Interviewer: How does a small binder grip a helical surface where greasy side chains lie among charged ones? Our target is an FCD domain-containing protein from Leucobacter, possibly a single domain of it, and the binder has 66 residues.

Target: MKAPFPSQHSLRQALATTSIVALRDLADEHAAISASAARLAALRSSPARPTRLAELAFRAREARGAQDLTLSDSRFHIEIAVLSQSQRLLTAEQRLQSEITPLLWSEGLARVSAHDAFTDHLALVMAIEQGRADDAWRVAEAHIMSNIRAIVAAKLALPESLQGIEETGRAANSRSKL

Starting binder: MTEEEFRKLQKEAIDIAEKEFEKLDKTLMKGLSPDEKFKVRFKIYLIFYRILRDFMKPVYEYSKRR

Co-folded model of the target and the binder:
């Protein structure tokens, strides 16, 4: 999240130009990284540390607007990677969050709710807090895969004029019949 | 109780708590900054979370295994 927050227009263009195969490949990577980070967080974090993770989950629930939702959701998952005590998983999670989570919370793209995401986030906090490593892995994997399903559905629902962009890059410019 | 029913109950409990917090914003929390207000709410949310987790989890697991 070091770069300026992307506009809704640029996020719709990025989604239009990315193939469904590429999205699922990216999601497979993200699910593997996030599930592994959650498992290690459950094994390695002190029982006192999950209070911060719970706090981040509640901040994400109270978030409003695409930027606030993106930032707070990302911070929650990045904190799990911090608790995993693996610098390589942390670096990977930061990159994947910057690539995926803006697409998830962009207005009018994915049909997700902060309330539904919060339910998954609390399940993760509980698994990590209780040291349930295999459950933390499974819940994280399912959560990330559900996010990609929402992003894929958003891509499939894009207007046909936008979906021509990856082939020609001129669908929006040729909208003569509006 | 199914997992979906448990998650719905948890959401409803938090929604009730949020409604009560609207009243507190006008009274006990009136002079606090937004971050200070969140920290107060979070302590209450954490209490609800732990009660729901500990109380409902055995009920959920028992009903799921039947």
């Amino acid at each position: 999240m070091k770069a300026p927050f992307p506009s809704q227009h640029s996020l719709r263009q990025a989604l239009a130009t990315t193939s469904i195969v590429a999205l699922r490949d990216l999601a497979d990577e993200h699910a593997a990284i996030s599930a592994s980070a959650a498992r290690l967080a459950a094994l390695r974090s002190s029982p006192a540390r999950p209070t911060r993770l719970a706090e981040l989950a509640f901040r994400a629930r109270e978030a409003r607007g695409a930027q606030d939702l993106t930032l707070s959701d990302s911070r929650f998952h990045i904190e799990i990677a911090v608790l995993s005590q693996s610098q390589r998983l942390l670096t990977a999670e930061q990159r994947l969050q910057s690539e995926i989570t803006p697409l998830l919370w962009s207005e009018g793209l994915a049909r997700v709710s902060a309330h539904d995401a919060f339910t998954d986030h609390l399940a993760l906090v509980m698994a990590i807090e209780q040291g349930r490593a295999d459950d933390a892995w499974r819940v994280a994997e399912a959560h990330i895969m559900s996010n990609i399903r929402a992003i894929v559905a958003a891509k499939l629902a894009l207007p046909e004029s936008l979906q021509g962009i990856e082939e020609t890059g001129r669908a929006a410019n040729s909208r003569s019949k509006l | 109780m199914t997992e979906e029913e448990f998650r719905k109950l948890q959401k409803e409990a938090i929604d009730i708590a949020e409604k009560e917090f609207e009243k507190l914003d006008k009274t006990l929390m009136k002079g606090l900054s937004p971050d200070e207000k969140f920290k107060v709410r979070f302590k209450i949310y954490l209490i609800f979370y732990r009660i729901l987790r500990d109380f409902m989890k055995p009920v959920y697991e028992y009903s799921k295994r039947r």

Designer: It needs to cover the nonpolar patches without stranding the charges. The starting binder sets two helices against a site that includes the target's Phe58, Phe118, Leu122 and Met126, along with Arg61, Glu62 and Asp120. All structures and changes in binding discussed here come from computer prediction, not measurement. Each round edits the parent, the best binder so far.

Interviewer: What does I14T do?

Designer: It is predicted to be tolerated, ranking about level with the parent. Ile14, in the binder's first helix, rests against target Arg61 and Phe118. The smaller, more polar threonine keeps only Phe118, which suggests that the Arg61 contact is dispensable here. The parent stays.

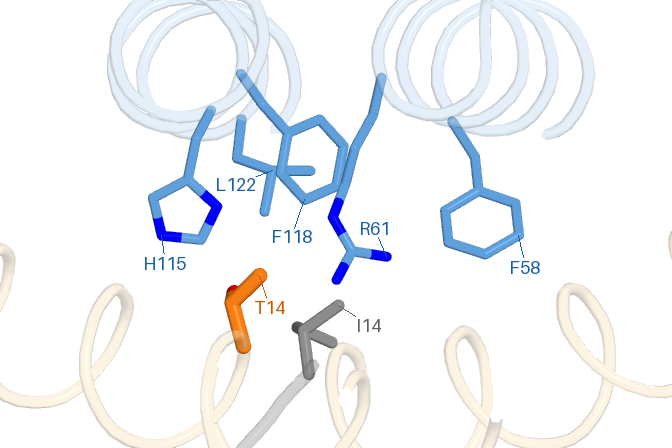
I14T near target Arg61 and Phe118, with the old side chain gray, the new one orange and target residues blue. In every panel, a dashed line is a polar contact in that particular model; the description keeps to bonds found in a majority of the models.

Interviewer: And F38L, in the second helix?

Designer: That underperforms in silico. The binder's Phe38 lies against target Glu55, Phe58, Arg59 and Glu62. Leucine is also hydrophobic, but probably cannot replace a broad, flat ring. The variant has no reliable placement, so its contacts are unknown.

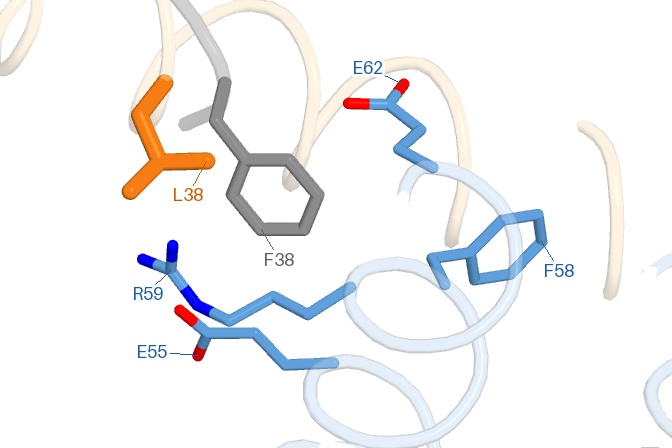
F38L overlaid on the parent's pose, near target Glu55, Phe58, Arg59 and Glu62.

Interviewer: What about F38V?

Designer: Valine is expected to reduce affinity too, and the docking is again uncertain. It is shorter still and less comfortable in a helix. Both substitutions suggest that hydrophobicity alone is insufficient beside target Phe58.

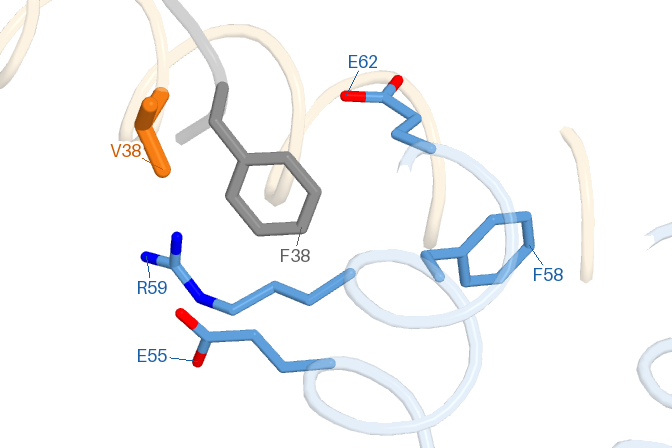
F38V on the parent's pose, beside target Phe58, Arg59 and Glu62.

Interviewer: How does R7K/E18I/R41L fare?

Designer: It is predicted to be severely damaging. In the parent, binder Arg7, Glu18 and Arg41 form salt bridges with target Asp120, Arg61 and Glu62, respectively. Lysine keeps its charge, whereas isoleucine and leucine cannot pair with one. No trustworthy complex emerges, and the blame cannot be divided.

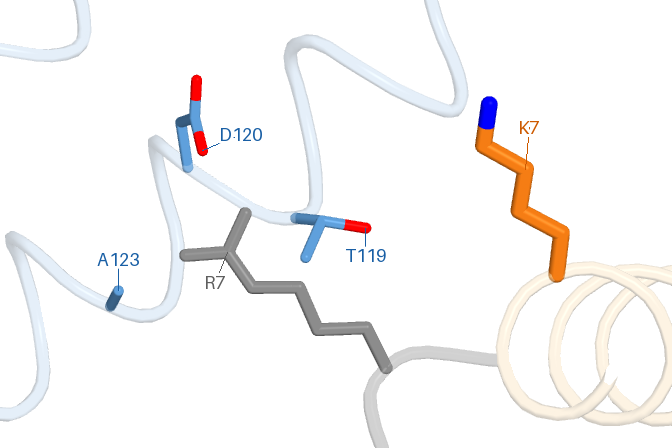
R7K superimposed on the parent's pose, near target Thr119, Asp120 and Ala123.

Interviewer: What happens with L46M/Y49E/R50S?

Designer: This set underperforms badly in silico, with no dependable binding mode. Binder Leu46 and Arg50 only graze the target, while Tyr49 covers target Leu122 and Met126 and hydrogen-bonds to the latter's backbone. Putting a carboxylate on that greasy patch is a plausible cause, though the edit is not isolated.

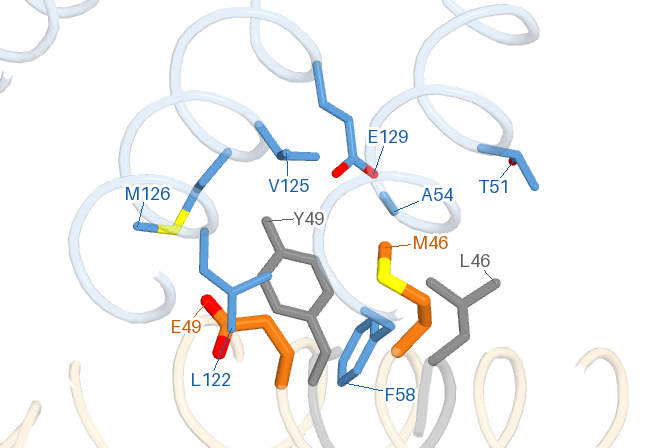
Y49E and L46M overlaid on the parent's pose, with target Thr51, Leu122, Met126 and Glu129.

Interviewer: And R41H?

Designer: The model expects it to reduce affinity and cannot place the variant securely. Binder Arg41 pairs with target Glu62. Histidine is shorter and mostly neutral, so it probably cannot sustain that salt bridge.

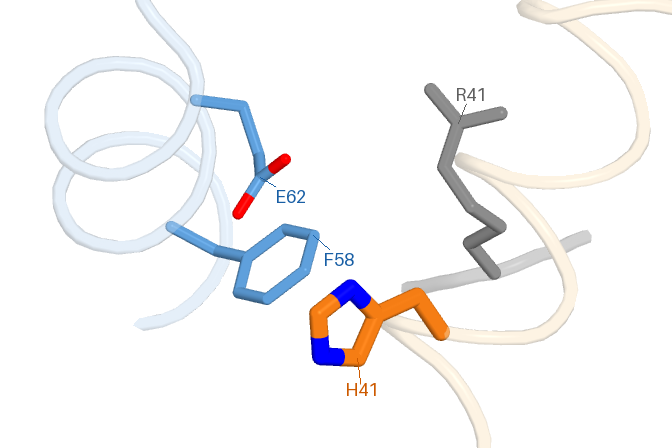
R41H beside target Phe58 and Glu62.

Interviewer: Where does F42I land?

Designer: Far below the parent in silico. The binder's Phe42 spreads across target Thr51, Ala54, Glu55 and Phe58. The new arrangement is unresolved, but a branched aliphatic side chain likely covers this surface less well than a ring.

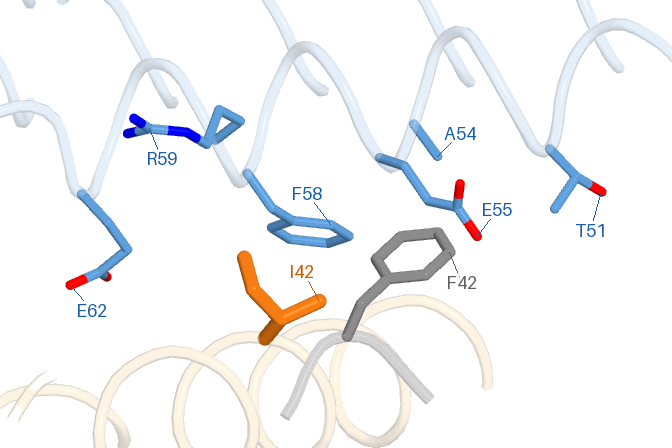
F42I among target Thr51, Ala54, Glu55 and Phe58.

Interviewer: What comes of I14W/F38Y/Y45I?

Designer: The combination is predicted to be damaging. It enlarges binder Ile14 beside target Phe118, adds a hydroxyl to binder Phe38, and removes the binder's Tyr45 ring from target Phe58. Crowding or lost coverage could be responsible, but without a credible pose the contacts cannot say.

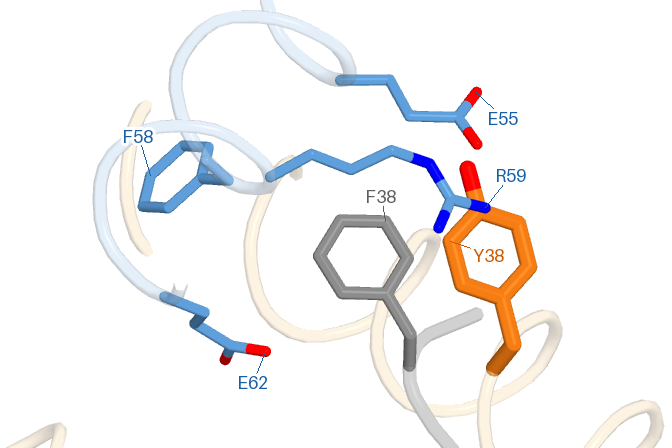
F38Y laid onto the parent's pose, near target Glu55, Phe58, Arg59 and Glu62.

Interviewer: How about Q10I/E18Y/Y49H?

Designer: It outperforms the parent in silico, and all three edits carry forward. Binder Gln10 merely brushed the target, whereas Ile10 nestles against target Leu122, Ala123 and Met126, a natural home for a hydrocarbon. Binder Tyr18 trades the salt bridge with target Arg61 for packing against Arg61, His115 and Phe118, plus a hydrogen bond to Glu62. Binder His49 gives up target Met126 but keeps Leu122, meets Ala54 and hydrogen-bonds to Glu129.

The pose also shifts. Binder Tyr45 gains a hydrogen bond to the backbone of target Ala54, binder Lys11 moves from target His115 to Thr119, and binder Arg53 leaves target Met126. This round cannot credit any single edit.

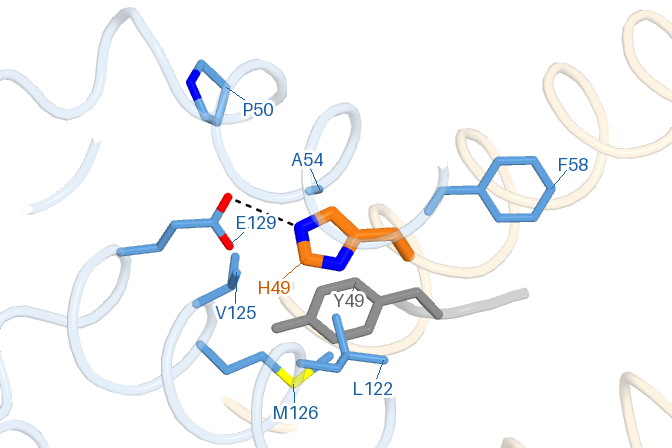
Y49H with target Ala54, Leu122, Met126 and Glu129.

Interviewer: What does D15E/F38P/R41Q do to this parent?

Designer: It is expected to reduce affinity sharply, and its placement is unclear. Binder Asp15 now hydrogen-bonds to target His115, and glutamate changes that reach. Proline removes the binder's Phe38 ring and tends to disrupt helices, while glutamine lacks the charge Arg41 offers target Glu62. Any of these could contribute.

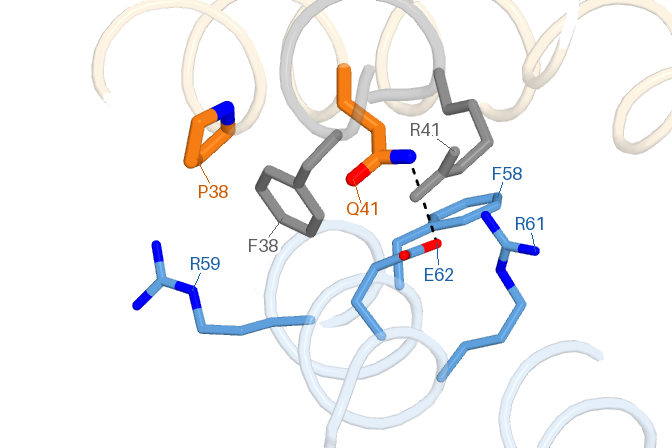
R41Q and F38P near target Phe58, Arg59 and Glu62.

Interviewer: And D15Q/M56P/Y60F?

Designer: Heavy damage is predicted, with no convincing complex. The edits alter the binder's hydrogen-bond partner for target His115 and strip the hydroxyl from binder Tyr60, which leans on target Arg132. Binder Met56 hardly reaches target Gln130, but proline there may distort the second helix. The effects cannot be separated.

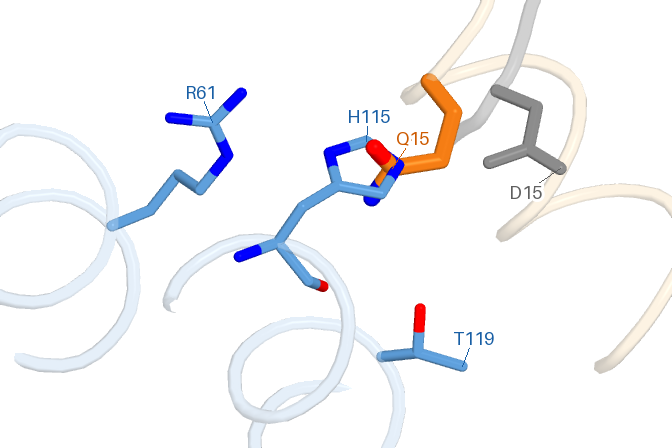
D15Q overlaid on the parent's pose, near target Arg61, His115 and Thr119.

Interviewer: What is the prediction for F6Y/F38E/R53L?

Designer: It underperforms by a wide margin in silico. Binder Phe6 sits on target Met126 and binder Arg53 on target Glu129, so the edits add polarity at a greasy contact and remove it at a charged one. Binder Glu38 would also bring an acid close to target Glu62. These remain suspicions, since the pose is undetermined.

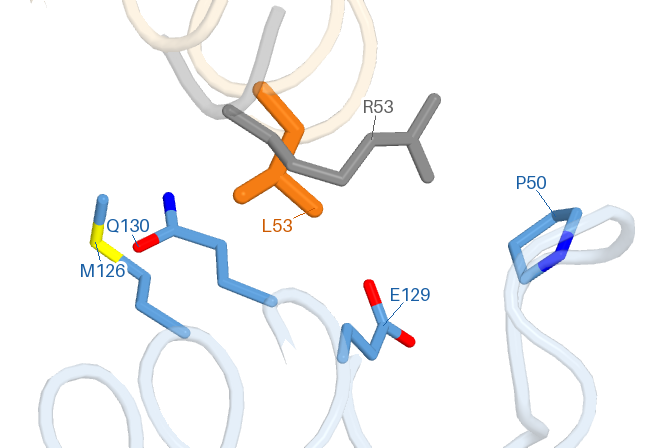
R53L beside target Met126, Glu129 and Gln130.

Interviewer: What about F48W?

Designer: It is expected to enhance affinity greatly, and the variant becomes the parent. In the binder's second helix, Phe48 made no consistent target contact. Tryptophan's larger ring reaches target Leu122, and binder Arg7 gains contact with target Thr119. This edit is isolated, and the likely benefit is fuller burial of the hydrophobic patch.

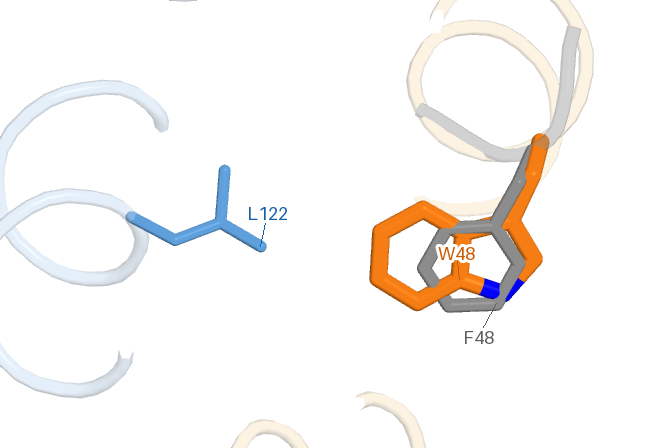
F48W next to target Leu122.

Interviewer: How does Y18E turn out?

Designer: It is predicted to be strongly damaging. Binder Glu18 regains its salt bridge with target Arg61 and still touches His115, but loses the tyrosine's contact with Phe118 and hydrogen bond to Glu62. Elsewhere, binder Arg7, Phe38 and Tyr45 each lose an interaction. A ring with a polar tip apparently suits this mixed surface better than a simple charge pair.

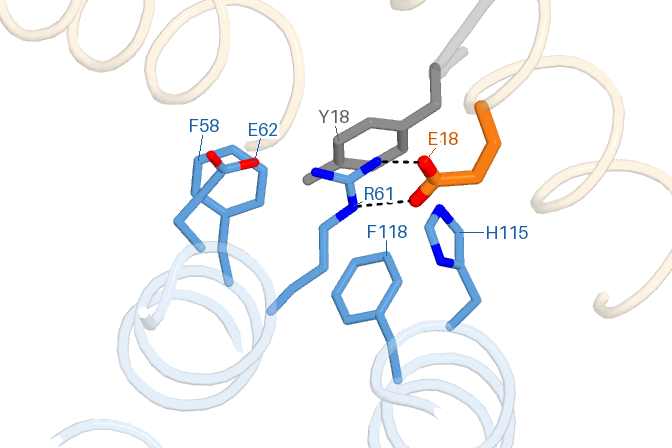
Y18E among target Arg61, Glu62, His115 and Phe118.

Interviewer: And F21L?

Designer: A large reduction in affinity is expected. Phenylalanine and leucine at binder position 21 both only skim target Phe58, so direct contact does not explain it. Binder Tyr18 gains contact with that ring, but binder Arg7 loses target Thr119, binder Ile10 loses target Ala123, and binder Tyr45 loses its hydrogen bond to target Ala54. Phe21 may brace the binder's helices.

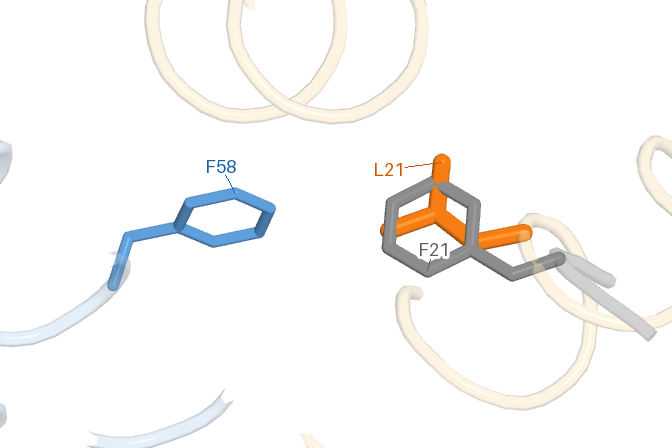
F21L near target Phe58.

Interviewer: What do you make of E3S/I14V/Y18E?

Designer: It underperforms in silico. Binder Ser3 replaces a like-charge encounter with target Asp135 by a hydrogen bond. Binder Val14 keeps target Phe118 and Leu122 but loses Thr119, and binder Glu18 has just its salt bridge with target Arg61. The drop is smaller than for Y18E alone, so the other edits may compensate in part, though I cannot say which.

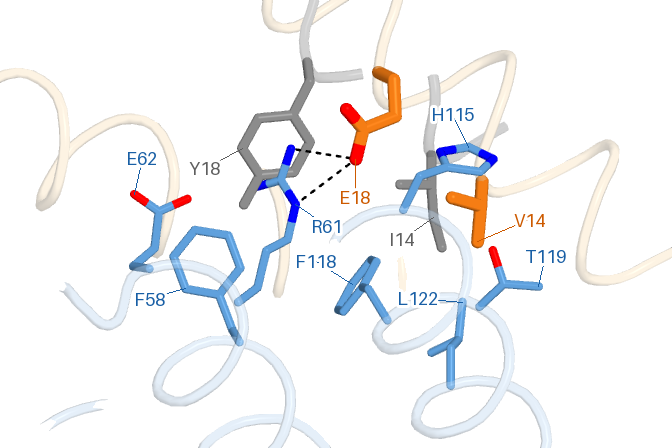
Y18E and I14V with target Arg61, Phe118, Thr119 and Leu122.

Interviewer: How does I14P/Y45R/L52Q compare?

Designer: The prediction is severe damage, with no settled orientation. Binder Ile14 covers target Phe118, Thr119 and Leu122, binder Tyr45 meets target Ala54, Phe58 and Phe118, and binder Leu52 touches target Met126. A helix breaker, a charge and an amide all seem ill suited to these largely nonpolar spots, but their shares are unknown.

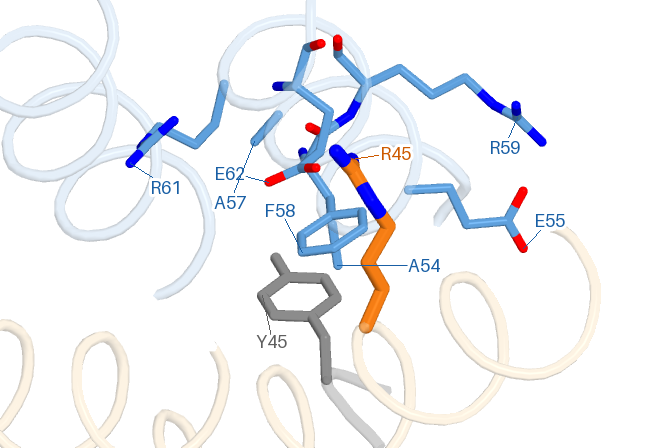
Y45R superimposed on the parent's pose, near target Ala54, Phe58 and Arg61.

Interviewer: And F6G/R7G/K57F?

Designer: That is expected to reduce affinity. The glycines give up binder Phe6's contacts with target Met126 and Arg132, and binder Arg7's salt bridge with target Asp120. They may also loosen the helix. Binder Phe57 reaches target Met126 where lysine touched Gln130, but binder Trp48 and Leu52 lose their target contacts. The new packing seems insufficient to offset the losses.

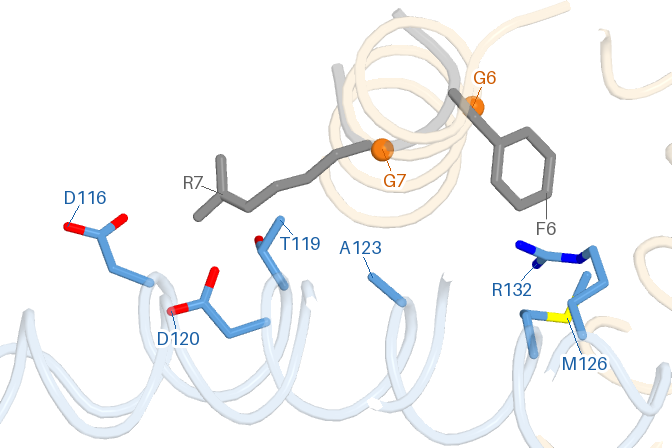
R7G and F6G near target Thr119, Asp120, Met126 and Arg132.

Interviewer: Which design comes out best overall?

Designer: The one carrying Q10I/E18Y/F48W/Y49H. It far outperforms the starting binder in silico, and its interface is predicted with confidence.

Final binder: MTEEEFRKLIKEAIDIAYKEFEKLDKTLMKGLSPDEKFKVRFKIYLIWHRILRDFMKPVYEYSKRR

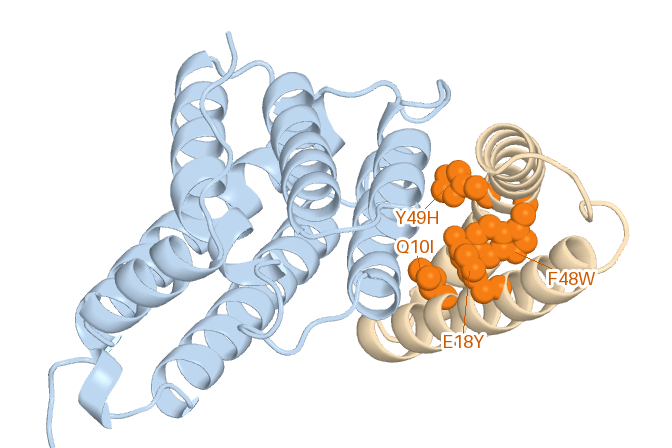
The final complex, with the target pale blue, the binder pale orange and side chains that differ from the start as orange spheres.

Interviewer: So what does this target want from a binder?

Designer: The predictions favor aromatic coverage edged with polar partners. Single edits support phenylalanine at binder positions 38 and 42 around target Phe58, tryptophan at 48 against target Leu122, and tyrosine at 18 spanning target Arg61, Glu62, His115 and Phe118. They also favor binder Arg41 opposite target Glu62, and binder Phe21, probably as structural support.

Binder Ile10 on the Leu122 and Met126 patch, His49 near target Glu129, Tyr45 against target Ala54 and Phe58, and Arg7 opposite target Asp120 fit the modelled interface, but the evidence comes from combined edits. Binder position 14 accepts threonine, at least in the starting design.

The predictions argue against shrinking the rings at binder positions 21, 38 and 42, or trading Tyr18 for a salt bridge. More tentatively, they discourage prolines or glycines within the helices and charges on the target's hydrophobic patches.